# Side-chain replacements in a nanobody designed against tetratricopeptide repeat protein 32

The target was tetratricopeptide repeat protein 32 from oysters (Ostreidae), possibly a single domain of it.

Target sequence: MNLFIILGNRERSEKLALAFNNRGFLKYKAVDFDGAITDYTESLKLNTSSCITYYNRGTVLYRLSKFDDAIMDMKKALSLDPSFEPAQTGLRCAQQDRENKLKRGW

Starting nanobody (VHH): QVQLVESGGGLVRPGGSLRLSCAASGSTDSIFFMGWYRQAPGKQRELVARIFSNGSTNYADSVKGRFTISRDNAKNAVYLQMNSLKPEDTAVYYCNAELFGSIGEQYWGQGTQVTVSS

In silico complex, binder last:
Amino acid sequence: MNLFIILGNRERSEKLALAFNNRGFLKYKAVDFDGAITDYTESLKLNTSSCITYYNRGTVLYRLSKFDDAIMDMKKALSLDPSFEPAQTGLRCAQQDRENKLKRGW
Amino acid sequence: QVQLVESGGGLVRPGGSLRLSCAASGSTDSIFFMGWYRQAPGKQRELVARIFSNGSTNYADSVKGRFTISRDNAKNAVYLQMNSLKPEDTAVYYCNAELFGSIGEQYWGQGTQVTVSS
């Protein structure tokens, strides 16, 4: 009883997390960045181990020039999958752009 | 793959105007934004202006009020209207595009020279 119920609930949570992630990406493509972040954050409440969803939220934060927050999400994605090349690139880009902003004097 | 071709550069006196054009070809449905960067001799390449797929824009502080970016979706083209030009606007101007895919996957034109000189 308990094992089947637990597994069923986890599968429902993972499917709902996927739905939030996918809707967040549609909002990102429509340049609704705040809506995308909201949906990605809801997705991560339901699945705290999604490398792709951390990367997706980091991407939106990067587009908003929130480089410190973007770096945090890219690092979390890499902690979950160190070989995930999109997050490796996203981390380098966010770090470089943050450095360039500092050189310009803020 | 996206190819970008710039035009409209040249020599102009201070206070004058130029209009840069950039035509995009290839996989243009995937373009998230297009824009212009510039690089003066001995300086780092810097963002001038960009326009997103929904029409929103960003400008460098140094060009606000003088430059306007616009796009023609039917022609897959973007334009940079440059008014009240100053000698410090002298640079090679590069058209740039970034796709929806991975961060940092950028496409660049070959550049067009803008010279503002008396």

The site was largely helical and included the target's aromatic F25, Y28, F33, Y55 and Y62, its basic K29 and R63, and its loop residue V31. Positions are numbered sequentially along each chain, without an antibody numbering scheme.

Every structure and binding verdict here came from computation, not experiment. Each step altered the best design so far, called the incumbent.

## Step 1: E to L at position 98, F to L at position 100

Two leucine replacements in the binder's CDR3 loop were predicted to diminish binding, and the starting design stayed. Neither design could be placed reliably on the target, so contacts offered no explanation.

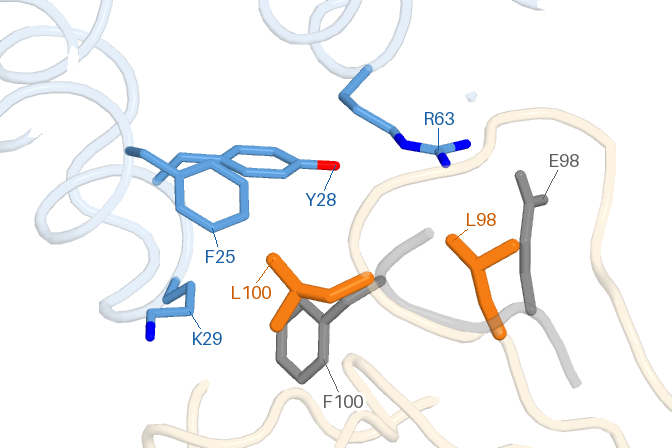
Leucine replacements at positions 98 and 100, with old side chains gray, new ones orange, and target F25, Y28, K29 and R63 blue. These views use one predicted model apiece and draw its polar contacts as dashes; the discussion ignores those that don't recur across predictions.

## Step 2: F to L at position 32

Leucine at this CDR1 position was predicted to boost binding, and the variant became the incumbent. A well-defined complex emerged, with L32 resting against target F33 and R63. The smaller, branched side chain may have fitted there more easily than a rigid ring while staying hydrophobic.

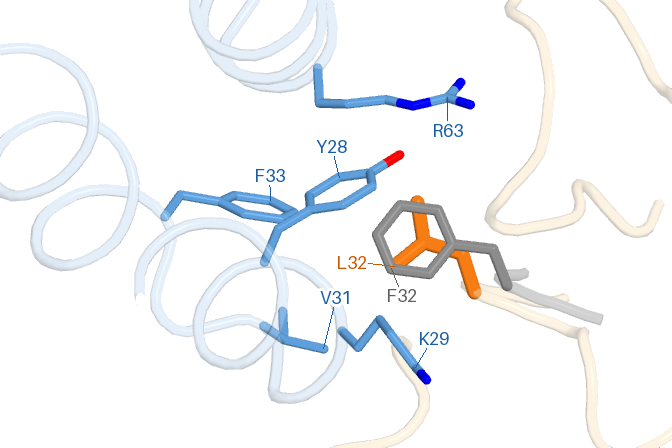
F to L at position 32, with target Y28, K29, V31, F33 and R63.

## Step 3: L to Y at position 32, I to Q at position 103

Tyrosine in CDR1 with glutamine in CDR3 was strongly disfavored by the calculation, and both were dropped. In the incumbent, L32 had met target F33 and R63, while I103 lay against target T59, Y62, G90 and C93. The variant had no dependable placement. Renewed bulk at 32, a polar amide on the largely nonpolar patch around 103, or both could have been responsible.

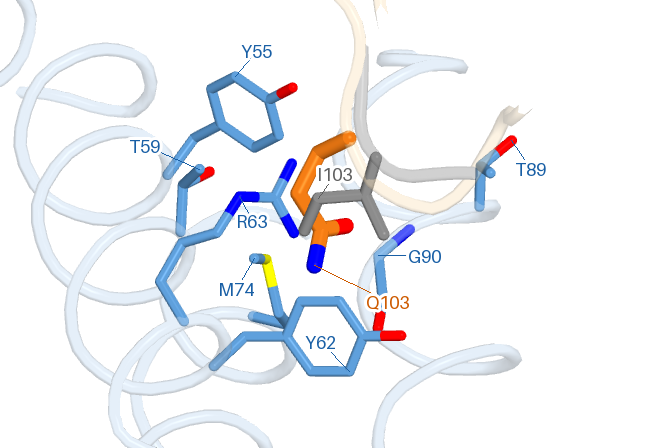
I to Q at position 103, with target residues including T59, Y62 and G90.

## Step 4: E to V at position 98, F to Y at position 100

The design with valine and tyrosine in CDR3 was expected to be a stronger binder and became the incumbent. Binder E98 had formed a salt bridge with target R63, which V98 only grazed. Y100 kept the phenylalanine's backbone hydrogen bond to target Y28 and its packing against Y28 and K29, and also reached target F25. The salt bridge was therefore dispensable here. Broader aromatic packing may have helped, but neither replacement was tested alone.

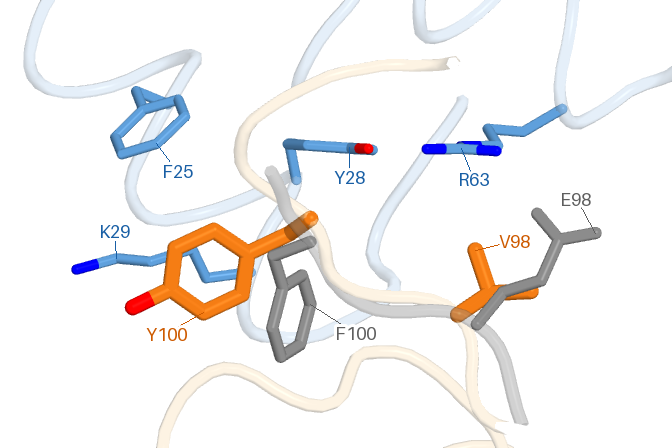
E to V at position 98 and F to Y at position 100, with target F25, Y28, K29 and R63.

## Step 5: Y to M at position 100

Methionine was predicted to diminish binding, so tyrosine stayed. M100 preserved the contacts with target Y28 and K29, including the backbone hydrogen bond, but lost target F25. A flexible chain probably covered this aromatic surface less fully than tyrosine's flat ring.

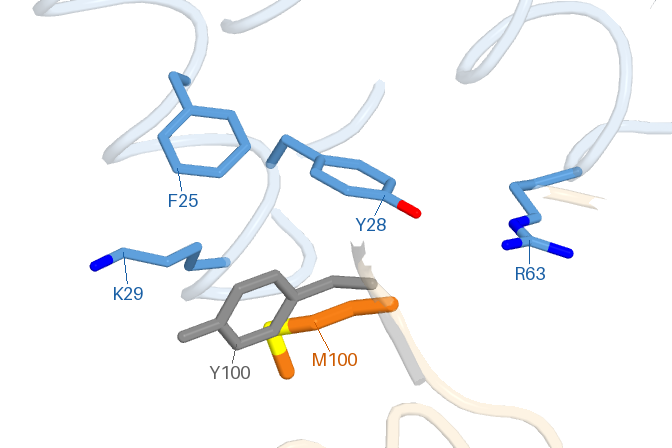
Y to M at position 100, with target F25, Y28, K29 and R63.

## Step 6: S to N at position 53, V to L at position 98, Y to L at position 100

Asparagine in CDR2 and two leucines in CDR3 were expected to make a much weaker binder and were discarded. No reliable complex was found. Binder S53 had only brushed target K29 and V31, and V98 was similarly peripheral. Losing the Y100 ring from target F25, Y28 and K29 was thus a plausible, unproven cause.

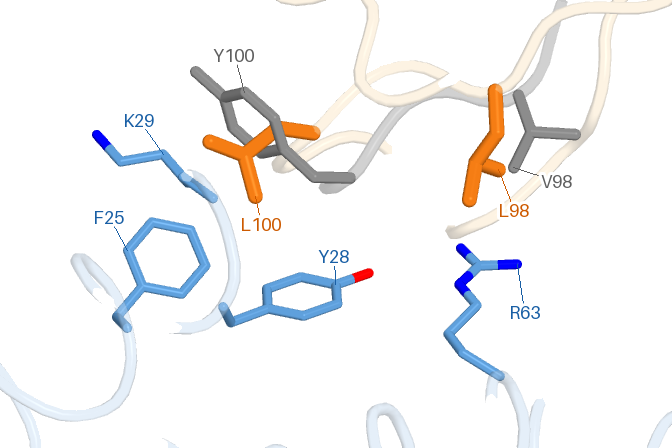
Leucine replacements at positions 98 and 100, laid onto the earlier design's pose beside target F25, Y28, K29 and R63.

## Step 7: V to L at position 98, Y to M at position 100, S to F at position 102

The calculation heavily disfavored these three CDR3 replacements, and the incumbent stood. The variant's position on the target was uncertain. Methionine alone had preserved a defined complex, which suggested an added cost from L98 or F102. Both enlarged side chains that had lightly touched target R63, with S102 also near target Y55.

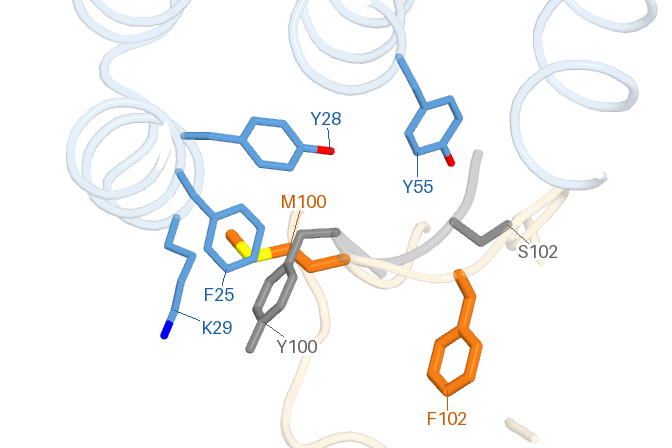
Y to M at position 100 and S to F at position 102, with target F25, Y28, K29 and Y55.

## Step 8: F to L at position 52

This single CDR2 replacement was predicted to diminish binding sharply and was rejected. Binder F52 had packed against target V31 and F33, whereas the leucine variant lacked a convincing binding mode. Hydrophobicity alone seemed insufficient without the ring's reach and flat face.

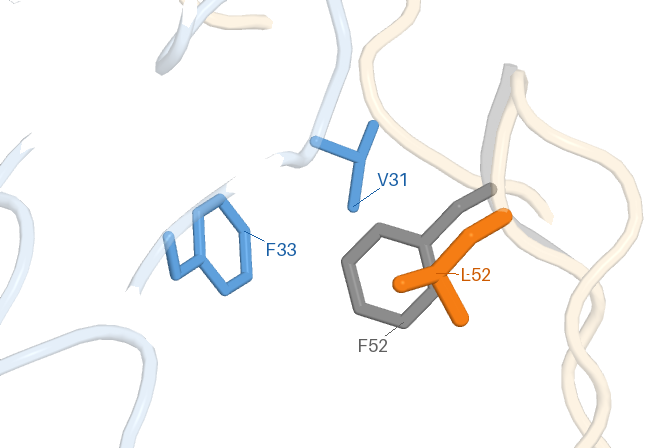
F to L at position 52, with target V31 and F33.

## Step 9: G to R at position 101

Arginine in CDR3 was favored by the calculation and carried forward. G101 had grazed target Y55, and R101 made no persistent target contact. Two hydrogen bonds appeared elsewhere, however: one from binder R50 to the backbone of target R63, and a backbone hydrogen bond from binder S102 to the same residue. Replacing a flexible glycine may have helped indirectly by settling the loop.

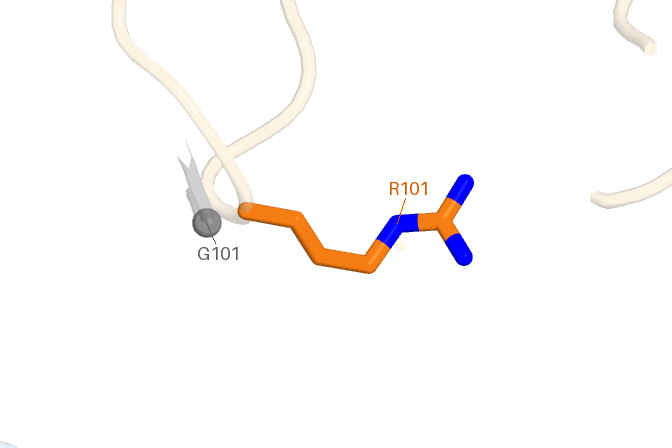
G to R at position 101, with no target residue near enough to be drawn.

## Step 10: L to F at position 32, L to Q at position 99, S to Q at position 102

With phenylalanine restored in CDR1 and two glutamines in CDR3, the design was expected to be a far weaker binder and was set aside. The nanobody shifted. Its F32 met target Y28, K29, V31 and F33 but lacked leucine's contact with R63. Q99 retained the backbone hydrogen bond to target R63, while position 102 and binder R50 lost their bonds to it, and binder F52 left target F33.

New contacts, from binder N54 to target A30 and from binder R101 to target F25 and Y55, apparently did not compensate. No single replacement could be blamed.

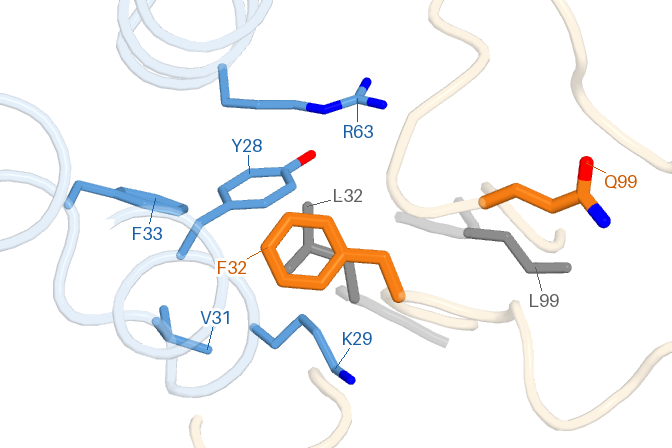
L to F at position 32 and L to Q at position 99, with target Y28, K29, V31, F33 and R63.

## Step 11: F to Y at position 33, S to R at position 53, S to H at position 102

These replacements, one in each CDR, were together predicted to boost binding and entered the incumbent. Where serine had scarcely reached the target, the longer R53 hydrogen-bonded to the backbone of target K29 and lay against V31. H102 exchanged serine's backbone hydrogen bond to target R63 for packing against target P86, a reasonable ring-to-ring pairing. Binder R50 also lost its bond to R63, and binder position 33 made no lasting contact before or after. The new contacts plausibly outweighed the losses, though individual contributions were unresolved.

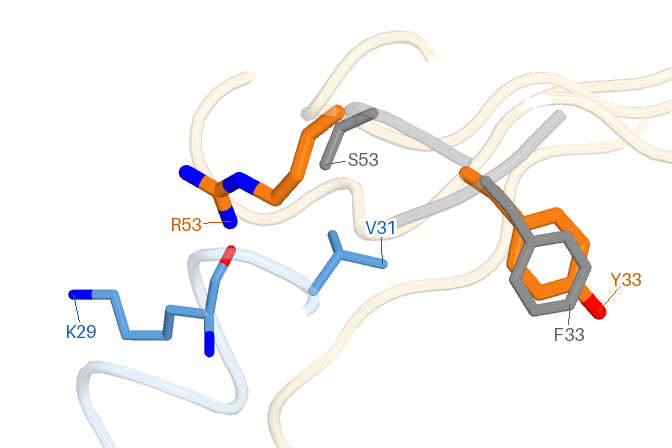
S to R at position 53 and F to Y at position 33, with target K29 and V31.

## Step 12: I to R at position 103

Arginine at this CDR3 position was strongly disfavored by the calculation, and isoleucine stayed. I103 had nestled against target T59, Y62, G90 and C93, but the variant could not be placed with confidence. That largely nonpolar patch probably could not accommodate a long, charged side chain, consistent with the glutamine-containing variant in step 3.

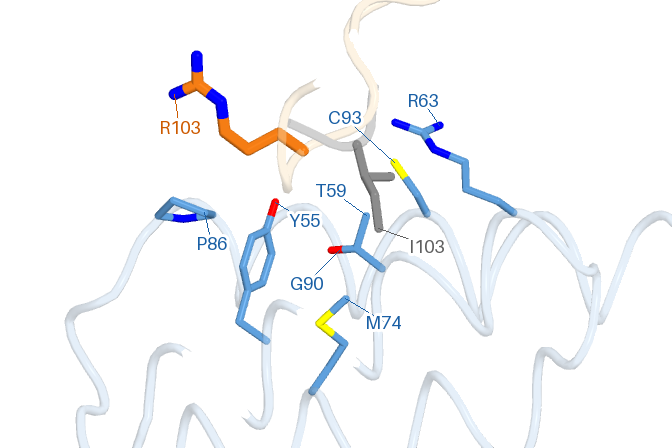
I to R at position 103, laid onto the earlier design's pose beside target residues including T59, G90 and C93.

## Step 13: F to M at position 52, L to Q at position 99

Methionine in CDR2 with glutamine in CDR3 was predicted to diminish binding greatly, and neither was kept. M52 held on to target V31 but lost target F33, while Q99 preserved the backbone hydrogen bond to target R63. As in step 8, the missing ring was a likely cause, although a cost from glutamine could not be excluded.

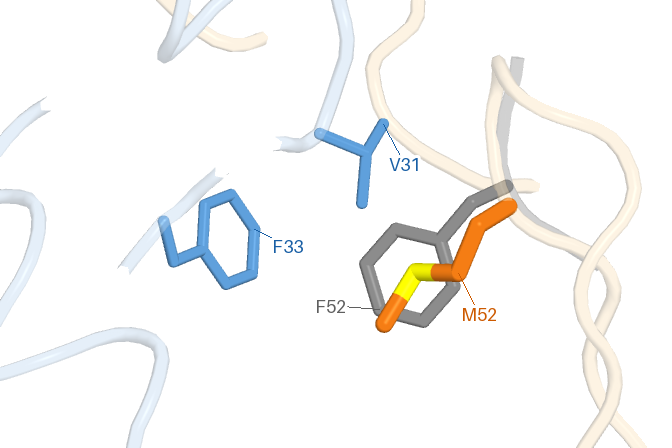
F to M at position 52, with target V31 and F33.

## Step 14: V to L at position 98, R to G at position 101, E to G at position 105

A leucine and two glycines in CDR3 were expected to give a much weaker binder, leaving the incumbent unchanged. No trustworthy complex remained, and the old contacts explained little. V98 had skimmed target R63, R101 had skimmed target F25 and Y55, and E105 had no stable target partner. The glycines may have loosened the loop, or leucine may have crowded its base.

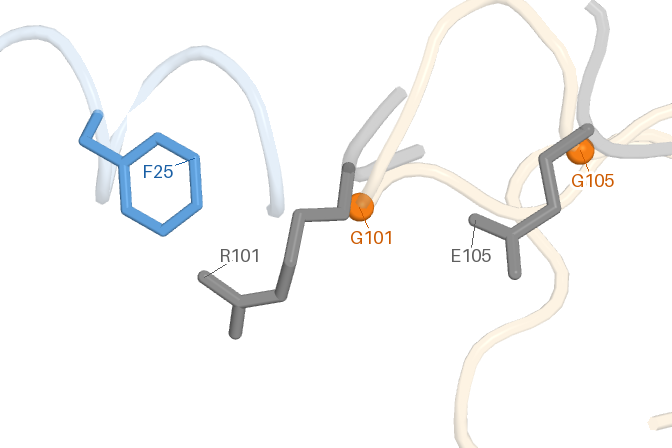
Glycine replacements at positions 101 and 105, with target F25.

## Step 15: N to L at position 54, Y to H at position 100

The calculation disfavored leucine in CDR2 with histidine in CDR3 by a wide margin, and both were dropped. N54 had rested on target V31 and Y100 on target F25, Y28 and K29, but the variant had no clear binding mode. The smaller, more polar histidine may have covered that surface poorly, though the replacement at 54 could also have mattered.

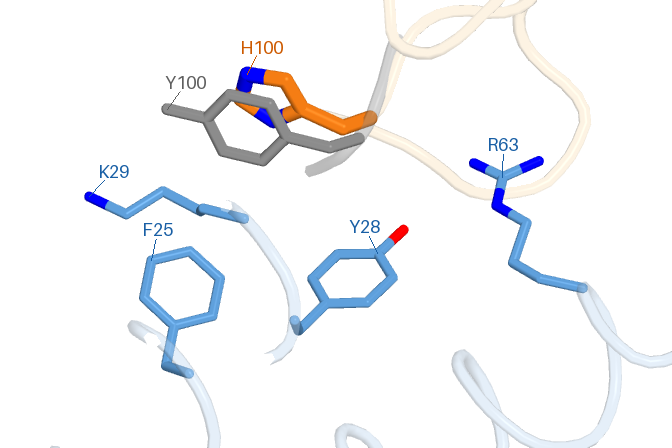
Y to H at position 100, with target F25, Y28, K29 and R63.

## Step 16: H to M at position 102

Methionine left predicted binding essentially unchanged, so the incumbent kept histidine. Both side chains lay against target P86, suggesting that this CDR3 contact did not require a ring.

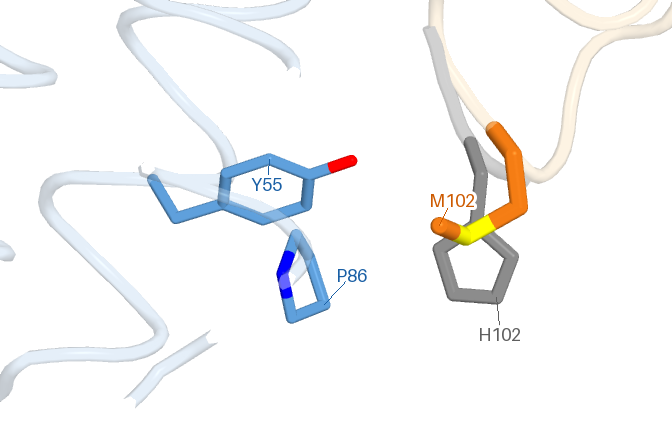
H to M at position 102, with target Y55 and P86.

## The resulting design

The step 11 design was the best overall. It had a confidently modelled interface and was expected to be a far stronger binder than the start, from which it differed by carrying L32, Y33, R53, V98, Y100, R101 and H102.

Final sequence: QVQLVESGGGLVRPGGSLRLSCAASGSTDSILYMGWYRQAPGKQRELVARIFRNGSTNYADSVKGRFTISRDNAKNAVYLQMNSLKPEDTAVYYCNAVLYRHIGEQYWGQGTQVTVSS

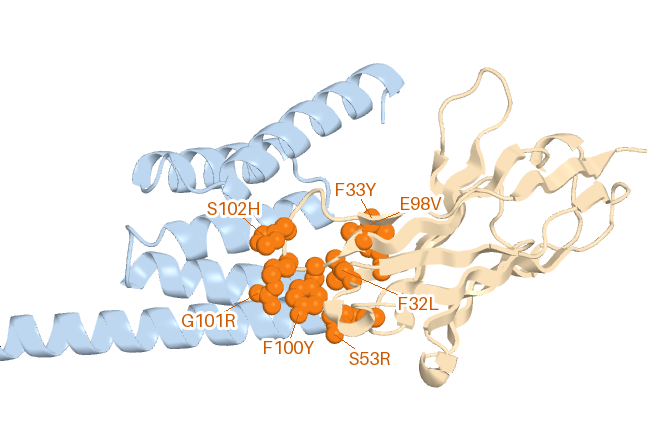
The whole final complex, with the target pale blue, the binder pale orange, and side chains that differ from the start as orange spheres.

## What the predictions favored

The predictions favored a binder built on four packing residues: leucine at 32 against target Y28, F33 and R63; phenylalanine at 52 against target V31 and F33; tyrosine at 100 across target F25, Y28 and K29; and isoleucine at 103 against target T59, Y62, G90 and C93. Backbone hydrogen bonds tied binder L99 to target R63 and binder Y100 to target Y28.

Around this core, binder R53 reached the backbone of target K29 and joined N54 on target V31, while histidine or methionine at 102 covered target P86. Arginine was preferred to glycine at 101 despite little direct contact.

The clearest things to avoid were a ring at 32, loss of the ring at 52 or 100, and arginine at 103. Leucine at 98, glutamine at 99 or 103, and histidine at 100 appeared only in disfavored designs, but always alongside other replacements, so the case against them was less certain.